Engineer: The target is a DUF2007 domain-containing protein from Actinomycetota: MPWPRFRKPAPKEDPDVSVDDPRLDGWETVSTFEDRATAVAWRDRLRELGVAASCVADRPLDRFGRGDVYLVVPPDQWSRANEIVENLE

The starting binder is a nanobody: QVQLVESGGGVVQPGRSLRLSCAASGFTRKIIRMGWYRQAPGKQRELVASILGSGGYTNYADSVKGRFTISRDNSKNTMYLQMNSLKPEDTAVYYCATDTSPTRREYRYWGQGTQVTVSS

Predicted complex (target, then binder):
Amino acid sequence: MPWPRFRKPAPKEDPDVSVDDPRLDGWETVSTFEDRATAVAWRDRLRELGVAASCVADRPLDRFGRGDVYLVVPPDQWSRANEIVENLE
Amino acid sequence: QVQLVESGGGVVQPGRSLRLSCAASGFTRKIIRMGWYRQAPGKQRELVASILGSGGYTNYADSVKGRFTISRDNSKNTMYLQMNSLKPEDTAVYYCATDTSPTRREYRYWGQGTQVTVSS
């Protein structure tokens, strides 16, 4: 799939990485990544374990999915999410 | 107990430099966003500079571009604002602000401020 060729410029409505989604206001960071694929994989792991996890960025990622990506969770799930991330590494 | 402590303010002549520091302590979660705001008497508080993520993404107010540099030392949870070529218009109380959420509209944590005065 020639993914990088079709994502220029990056859309604001990335299906896996949100930029400025008000439904996620105040969600807390459990981990930071430098690429989309790694962040999304961890999001999916947390979701499998029952944590409402999402990936967000401050700005659109580049055409190759690179940039700061934050794995965020609701504040009341942060401690559990952090234990999962630290123990599963 | 979360604390942000600013230091490095003072009185200087125009054209001189100051370096502000903001030391963060008591955080149990990772600080994702840090910034400097300033407020002059009778004016609204304004963003001066911000640094996001691991330190790769910075933003500056137009009035300070090329003169001010924001940086952070993640090993010390400390942020710096290098202020060169200071002008009387830079006179203000400078506040550091941080957040552990990348999505919150207003920064959650604020220092008490440090006075910077630029005058002959």

Where do they meet?

Analyst: The site covers the target's strand residues Glu28 to Thr32, Val56, Tyr70 and Val72. Around them lie loop residues, including Leu24 to Trp27, Asp58, Arg59 and Asp68, and the helical Pro75 and Trp78. The nanobody brings Arg29 and Ile32 from CDR1, Leu52, Gly53 and Tyr57 from CDR2, and Asp99 to Arg104 from CDR3. Numbering is sequential along each chain, with no antibody scheme. Every structure and outcome here is computed, and none is measured.

Engineer: With the starting design as the reference, what does Ile32→Leu + Leu52→Phe do?

Analyst: It ranks worse. In the reference, Ile32 rests against the target's Thr29 and Tyr70, and Leu52 against its Asp58. Both replacements stay hydrophobic, but one moves a branch and the other adds a ring, so shape may be the trouble. The variant has no reliable placement, and the two effects can't be separated.

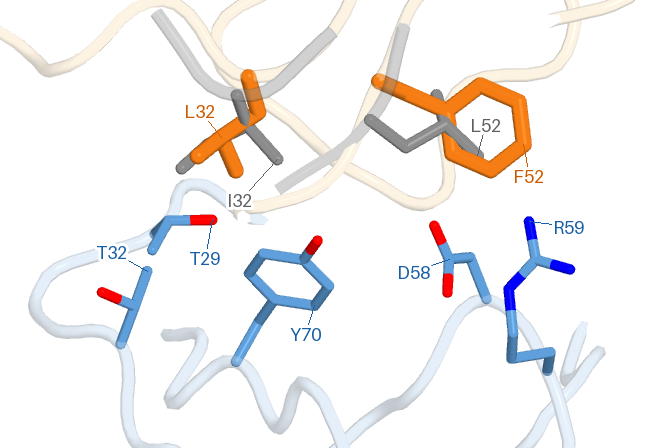
Ile32→Leu + Leu52→Phe, with old side chains gray, new ones orange, and target residues including Thr29, Asp58 and Tyr70 blue. In every panel, a dashed line is a polar contact in that particular model; a bond that most other predictions lack is treated as absent in the text.

Engineer: What about Arg104→Gln, in CDR3?

Analyst: That is predicted to weaken binding. Arg104 lies against the target's Gly26 and forms a salt bridge with its Glu28. Glutamine can hydrogen-bond but has no charge, and the model finds no dependable arrangement with it. Losing the charge pair is the likely cost.

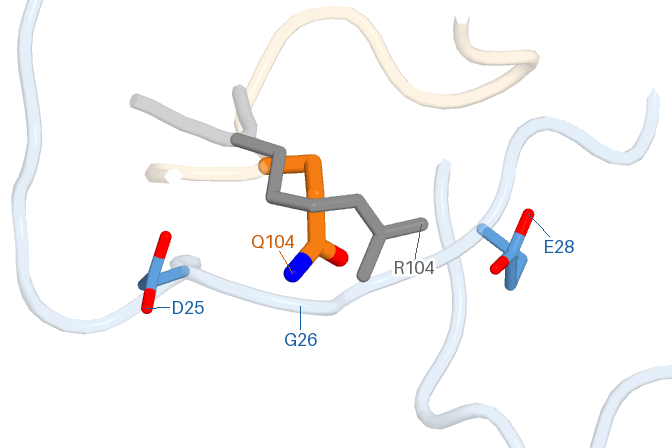
Arg104→Gln beside the target's Asp25, Gly26 and Glu28.

Engineer: And Arg29→Glu + Ile32→Leu, both in CDR1?

Analyst: The variant is less likely to bind, by the model. Arg29 leans on the target's Trp78 and also pairs with Glu28, which a glutamate would be expected to repel. But the new complex is uncertain, and the leucine could contribute too.

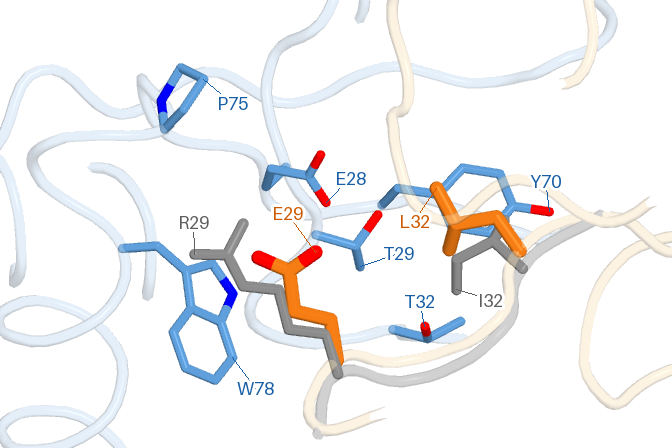
Arg29→Glu + Ile32→Leu, laid onto the reference pose, near the target's Glu28, Thr29, Tyr70 and Trp78.

Engineer: How does Ser54→Gly + Tyr57→Arg fare in CDR2?

Analyst: It ranks better and becomes the reference. Ser54 only grazes the target's Asp68, and glycine there makes no consistent contact. Arg57 lies along the target's Arg59 as the tyrosine does, and adds salt bridges to Asp58 and Asp68. Those acids plausibly offset the nearness of two positive charges, though neither change is tested alone.

Elsewhere, the binder's Leu52 meets the target's Tyr70, and Thr100 gains a backbone-to-backbone hydrogen bond with the target's Thr29. The binder's Gly53 loses its bond to Tyr70, and Thr103 its packing against the target's Leu24.

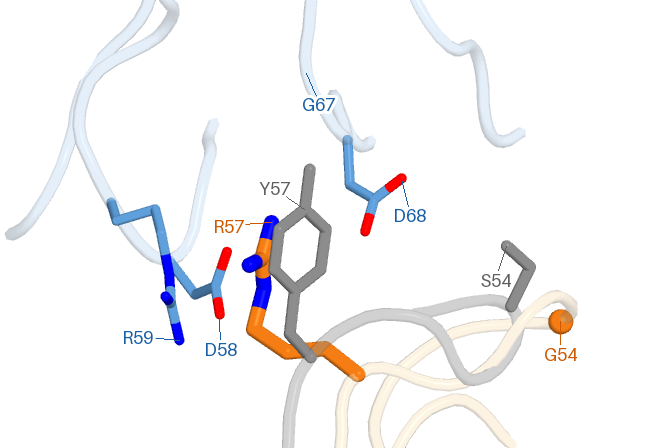
Ser54→Gly + Tyr57→Arg with the target's Asp58, Arg59 and Asp68.

Engineer: On that reference, what comes of Arg29→Ser?

Analyst: Predicted binding weakens. Serine still touches the target's Trp78, but the salt bridge to Glu28 is gone. An unfavorable approach between the binder's Asp99 and that glutamate also disappears, evidently without making up the difference. This suggests that arginine's reach and charge matter here.

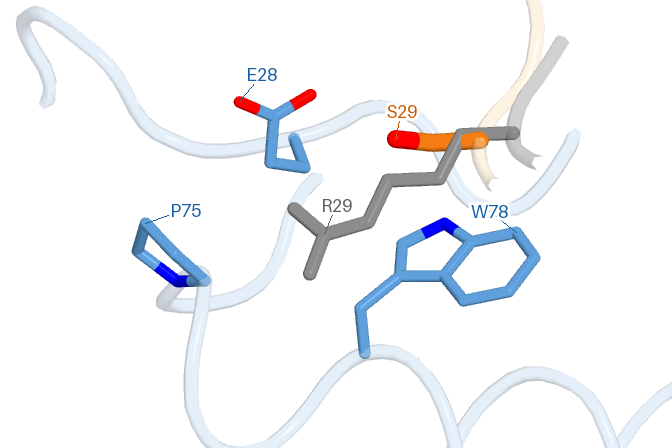
Arg29→Ser near the target's Glu28, Pro75 and Trp78.

Engineer: What does Ile32→Leu do by itself?

Analyst: It ranks far worse. Isoleucine sits against the target's Thr29 and Tyr70, whereas with leucine the nanobody can't be placed with any certainty. The two are the same size, but leucine branches one carbon farther from the backbone, so I infer a spot sensitive to shape. This could account for both earlier losses involving leucine, without clearing the changes that accompany it.

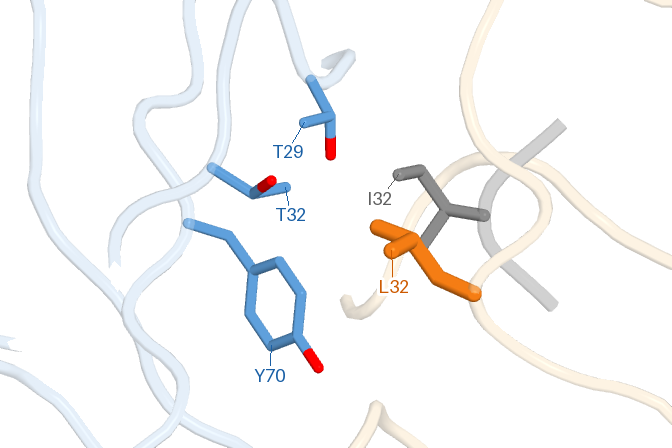
Ile32→Leu beside the target's Thr29, Thr32 and Tyr70.

Engineer: What happens with Thr100→Ser + Pro102→Gly, in CDR3?

Analyst: Binding becomes far less likely, by the model. Thr100 hydrogen-bonds to the target's Glu28 and, through its backbone, to Thr29. Pro102 nestles against the target's Tyr70 and Val72. The changes remove nonpolar surface and should loosen the loop, but no trustworthy complex emerges to show which matters more.

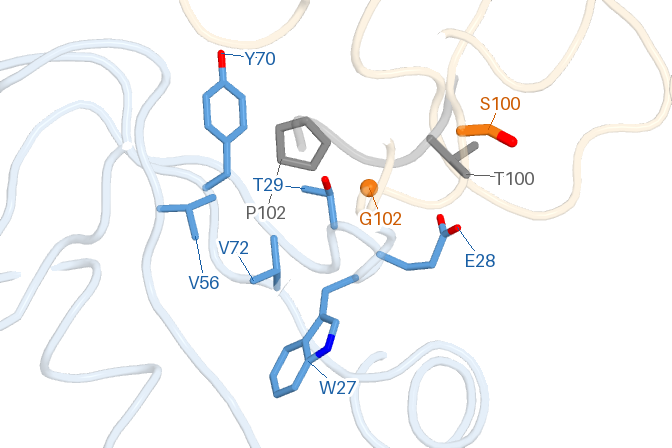
Thr100→Ser + Pro102→Gly, laid onto the reference pose, with the target's Glu28, Thr29, Tyr70 and Val72.

Engineer: And Gly55→Ser, in CDR2?

Analyst: This is predicted to strengthen binding, and it carries forward into the reference. Gly55 has no lasting contact, while serine hydrogen-bonds to the target's Asp68 through both backbone and side chain. A small hydroxyl suits a carboxylate on a loop, and the new bonds appear to outweigh the loss of contact between the binder's Leu52 and the target's Tyr70.

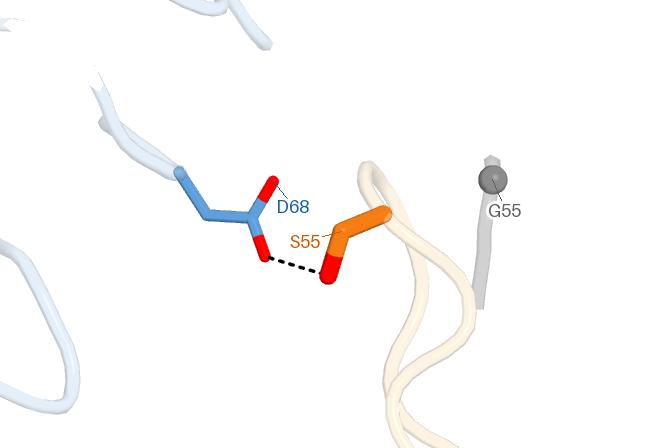
Gly55→Ser beside the target's Asp68.

Engineer: Next door, what about Gly54→Tyr?

Analyst: It ranks worse. Glycine just brushes the target's Asp68, and the much larger tyrosine only skims Thr32, Asp68 and Tyr70. The binder's Arg29 also loses a hydrogen bond that it makes in this reference to the backbone of the target's Pro75. The ring may shift the fit while offering little in return.

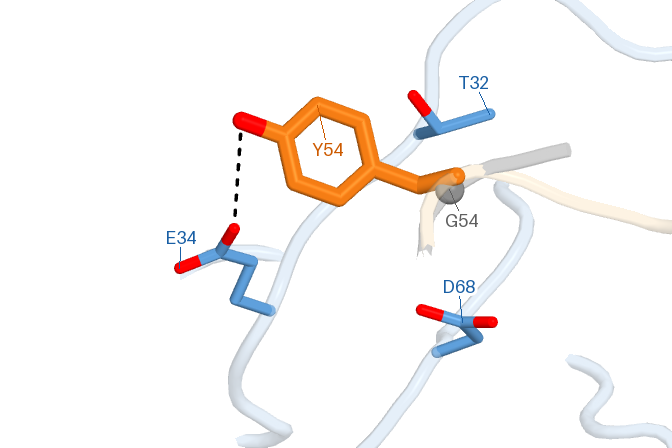
Gly54→Tyr near the target's Thr32, Glu34 and Asp68.

Engineer: How does the round with Ser101→Asn + Arg104→Tyr go?

Analyst: The model makes that variant much less likely to bind and gives it no settled position. In CDR3, Ser101 fits against the target's Gly26 and hydrogen-bonds to the backbone of Trp27, while Arg104 pairs with Glu28. Asparagine may be too long for the first job, and tyrosine lacks the charge for the second. Either could be responsible.

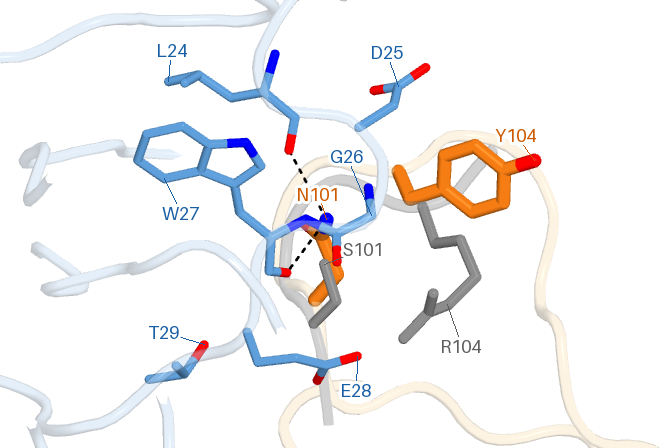
Ser101→Asn + Arg104→Tyr along the target's Leu24 to Thr29.

Engineer: What about Ser101→Leu + Pro102→Trp?

Analyst: That pair ranks far worse. Leucine has no hydroxyl to offer the backbone of the target's Trp27. Tryptophan is much bulkier than Pro102, which in this reference sits on the target's Val56, Tyr70 and Val72. A lost bond and crowding are reasonable guesses, since the variant's geometry is unresolved.

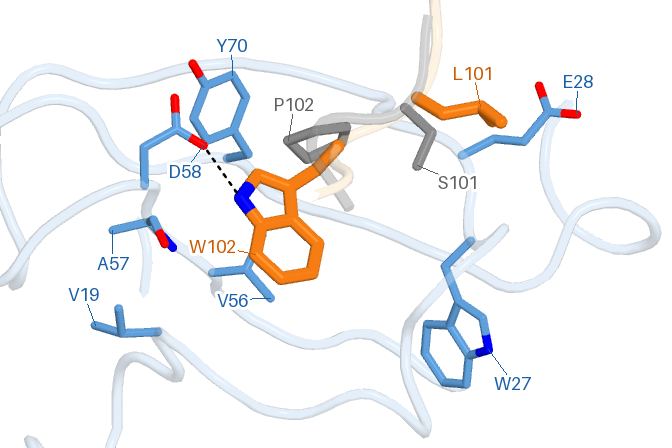
Ser101→Leu + Pro102→Trp with the target's Trp27, Glu28, Val56 and Tyr70.

Engineer: And Arg29→Phe + Ser55→Gly?

Analyst: It is predicted to weaken binding greatly, leaving no credible docking. Phenylalanine might still lie against the target's Trp78, but it can't reproduce arginine's salt bridge to Glu28 or hydrogen bond to Pro75. Glycine gives up the hydroxyl that engages the target's Asp68. Removing polar anchors from two loops at once may explain the size of the drop.

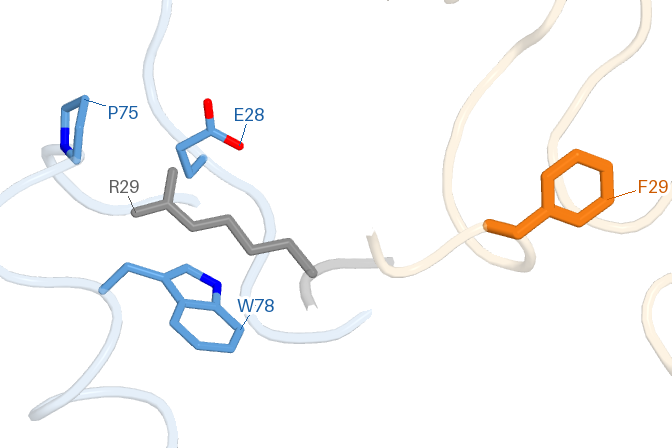
Arg29→Phe, laid onto the reference pose, near the target's Glu28, Pro75 and Trp78.

Engineer: What does Arg104→Glu do?

Analyst: It ranks far worse. Arginine's salt bridge to the target's Glu28 becomes impossible, and an acid would now face that glutamate, with the target's Asp25 nearby. Repulsion is an inference, because the modelled complex is unreliable. Still, both neutral glutamine and negative glutamate lose ground, which points to a preference for positive charge.

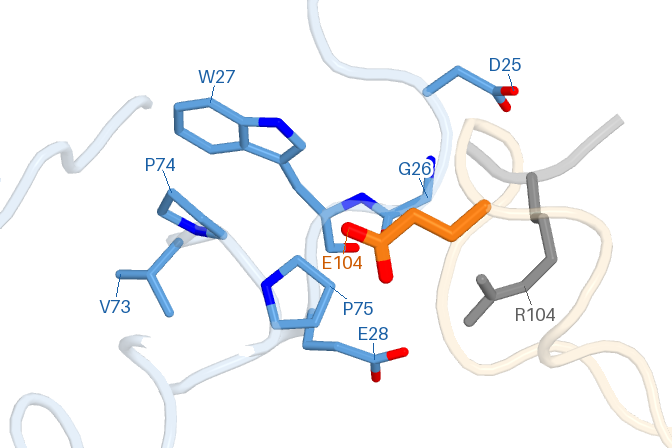
Arg104→Glu, laid onto the reference pose, beside the target's Asp25, Gly26 and Glu28.

Engineer: How does Arg29→Ser fare now that the binder has Ser55?

Analyst: Again it is less likely to bind, by the model. Serine keeps contact with the target's Trp78 and this time hydrogen-bonds to Glu28, but the salt bridge and the bond to Pro75 are lost. The binder's Gly53 regains its bond to the target's Tyr70, while Arg104 comes away from Gly26. A neutral hydrogen bond seems an incomplete substitute for what arginine supplies.

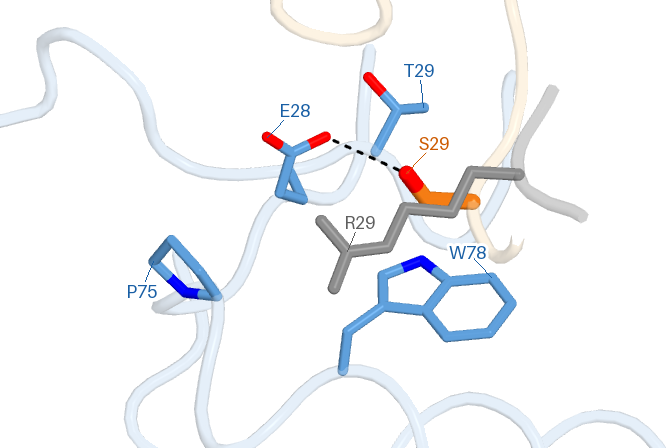
Arg29→Ser with the target's Glu28, Thr29, Pro75 and Trp78.

Engineer: What about Ile32→Val?

Analyst: It ranks far better and becomes the reference. Valine touches the same target residues, Thr29 and Tyr70, so its own contacts don't explain the gain. In the binder's CDR2, however, Gly53 and Gly54 gain backbone hydrogen bonds to the target's Tyr70 and Asp68, respectively. Valine keeps the branch near the backbone that leucine lacks, and is one carbon smaller than isoleucine. It may preserve the local fit while letting the neighboring loop settle closer.

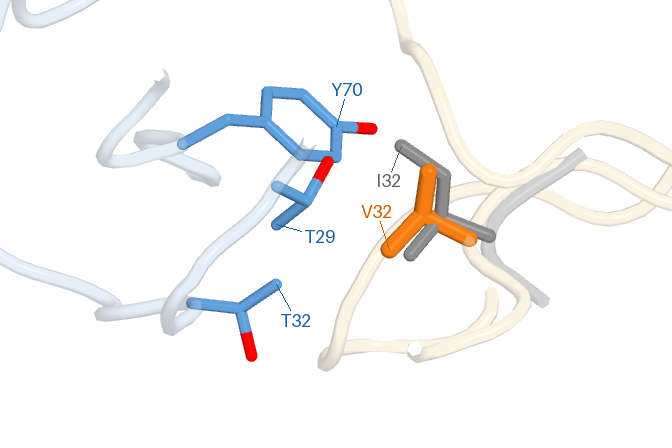
Ile32→Val beside the target's Thr29, Thr32 and Tyr70.

Engineer: And Arg57→Asn + Thr103→Tyr?

Analyst: Predicted binding weakens sharply. In this reference Arg57 rests on the target's Arg59 without its earlier salt bridges, and asparagine keeps that contact while hydrogen-bonding to Asp58 and Arg59. Thr103 bonds to the target's backbone at Leu24, Gly26 and Trp27. Tyrosine has a backbone bond to Gly26, but its side chain reaches to Ser18, Val19 and Asp20 and spreads over the nearby surface.

The binder's Leu52 and Arg105 gain contacts too, while Arg29 loses its bond to the target's Pro75. With so much gained, the contacts don't readily explain the drop. Threonine's close backbone bonds may be worth more than their replacements, but neither change is isolated.

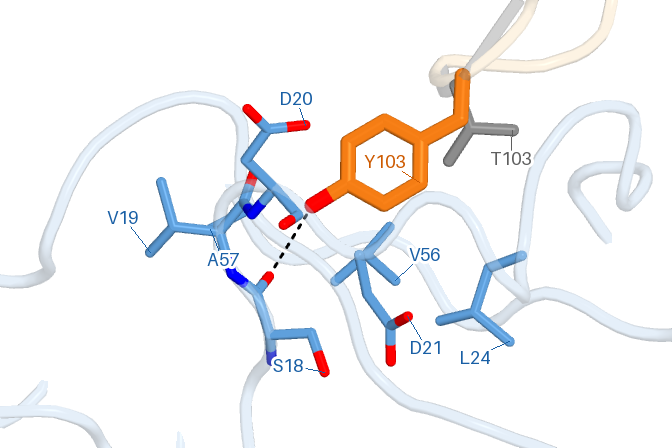
Thr103→Tyr near the target's Ser18 to Asp21, Leu24 and Val56.

Engineer: What comes of Gly53→Arg + Pro102→Gly?

Analyst: The variant ranks far worse and has no convincing bound arrangement. Gly53 bonds through its backbone to the target's Tyr70, where a long arginine may not fit. Replacing Pro102 removes the ring that covers the target's Val56, Tyr70 and Val72. Both changes could disturb the area around that tyrosine, so the blame stays undivided.

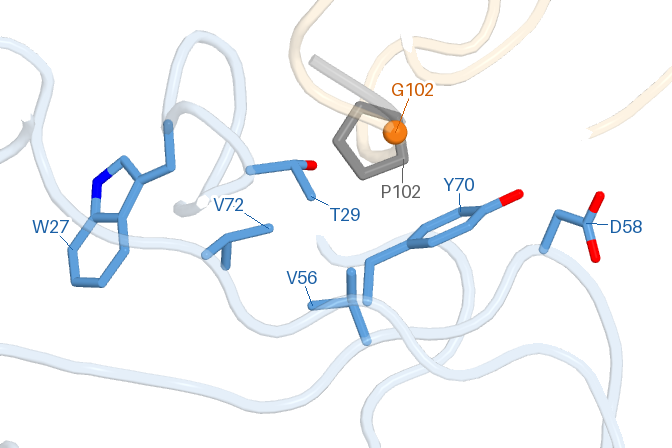
Pro102→Gly with the target's Val56, Tyr70 and Val72.

Engineer: Which design is best overall?

Analyst: The one carrying Ile32→Val + Ser54→Gly + Gly55→Ser + Tyr57→Arg, which ranks far better than the start and has a confidently predicted interface. Its sequence is: QVQLVESGGGVVQPGRSLRLSCAASGFTRKIVRMGWYRQAPGKQRELVASILGGSGRTNYADSVKGRFTISRDNSKNTMYLQMNSLKPEDTAVYYCATDTSPTRREYRYWGQGTQVTVSS

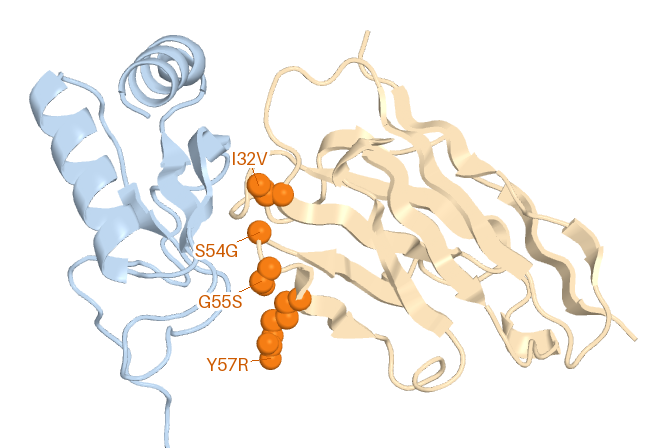
The whole final complex, with the target pale blue, the binder pale orange, and side chains that differ from the start as orange spheres.

Engineer: So what does this target want from a binder?

Analyst: The predictions favor positive charge around the target's Glu28, supplied by the binder's Arg29 and Arg104. At binder position 32 they favor a small hydrophobic side chain branched near the backbone, with valine ahead of isoleucine and leucine well behind. In CDR2 they favor compact residues, Gly53, Gly54 and Ser55, hydrogen-bonding to the target's Tyr70 and Asp68. Arg57 belongs to the best design, though its own share is unknown.

In CDR3, the favored design uses the small hydroxyl residues Thr100, Ser101 and Thr103 to hold the target's Leu24 to Thr29 stretch, and Pro102 to cover its hydrophobic patch. The evidence for those positions comes only from paired changes. The predictions argue against neutralizing or reversing the charges near Glu28, adding bulk at the small residues, or giving up the proline, and they don't reward a variant simply for touching more of the target.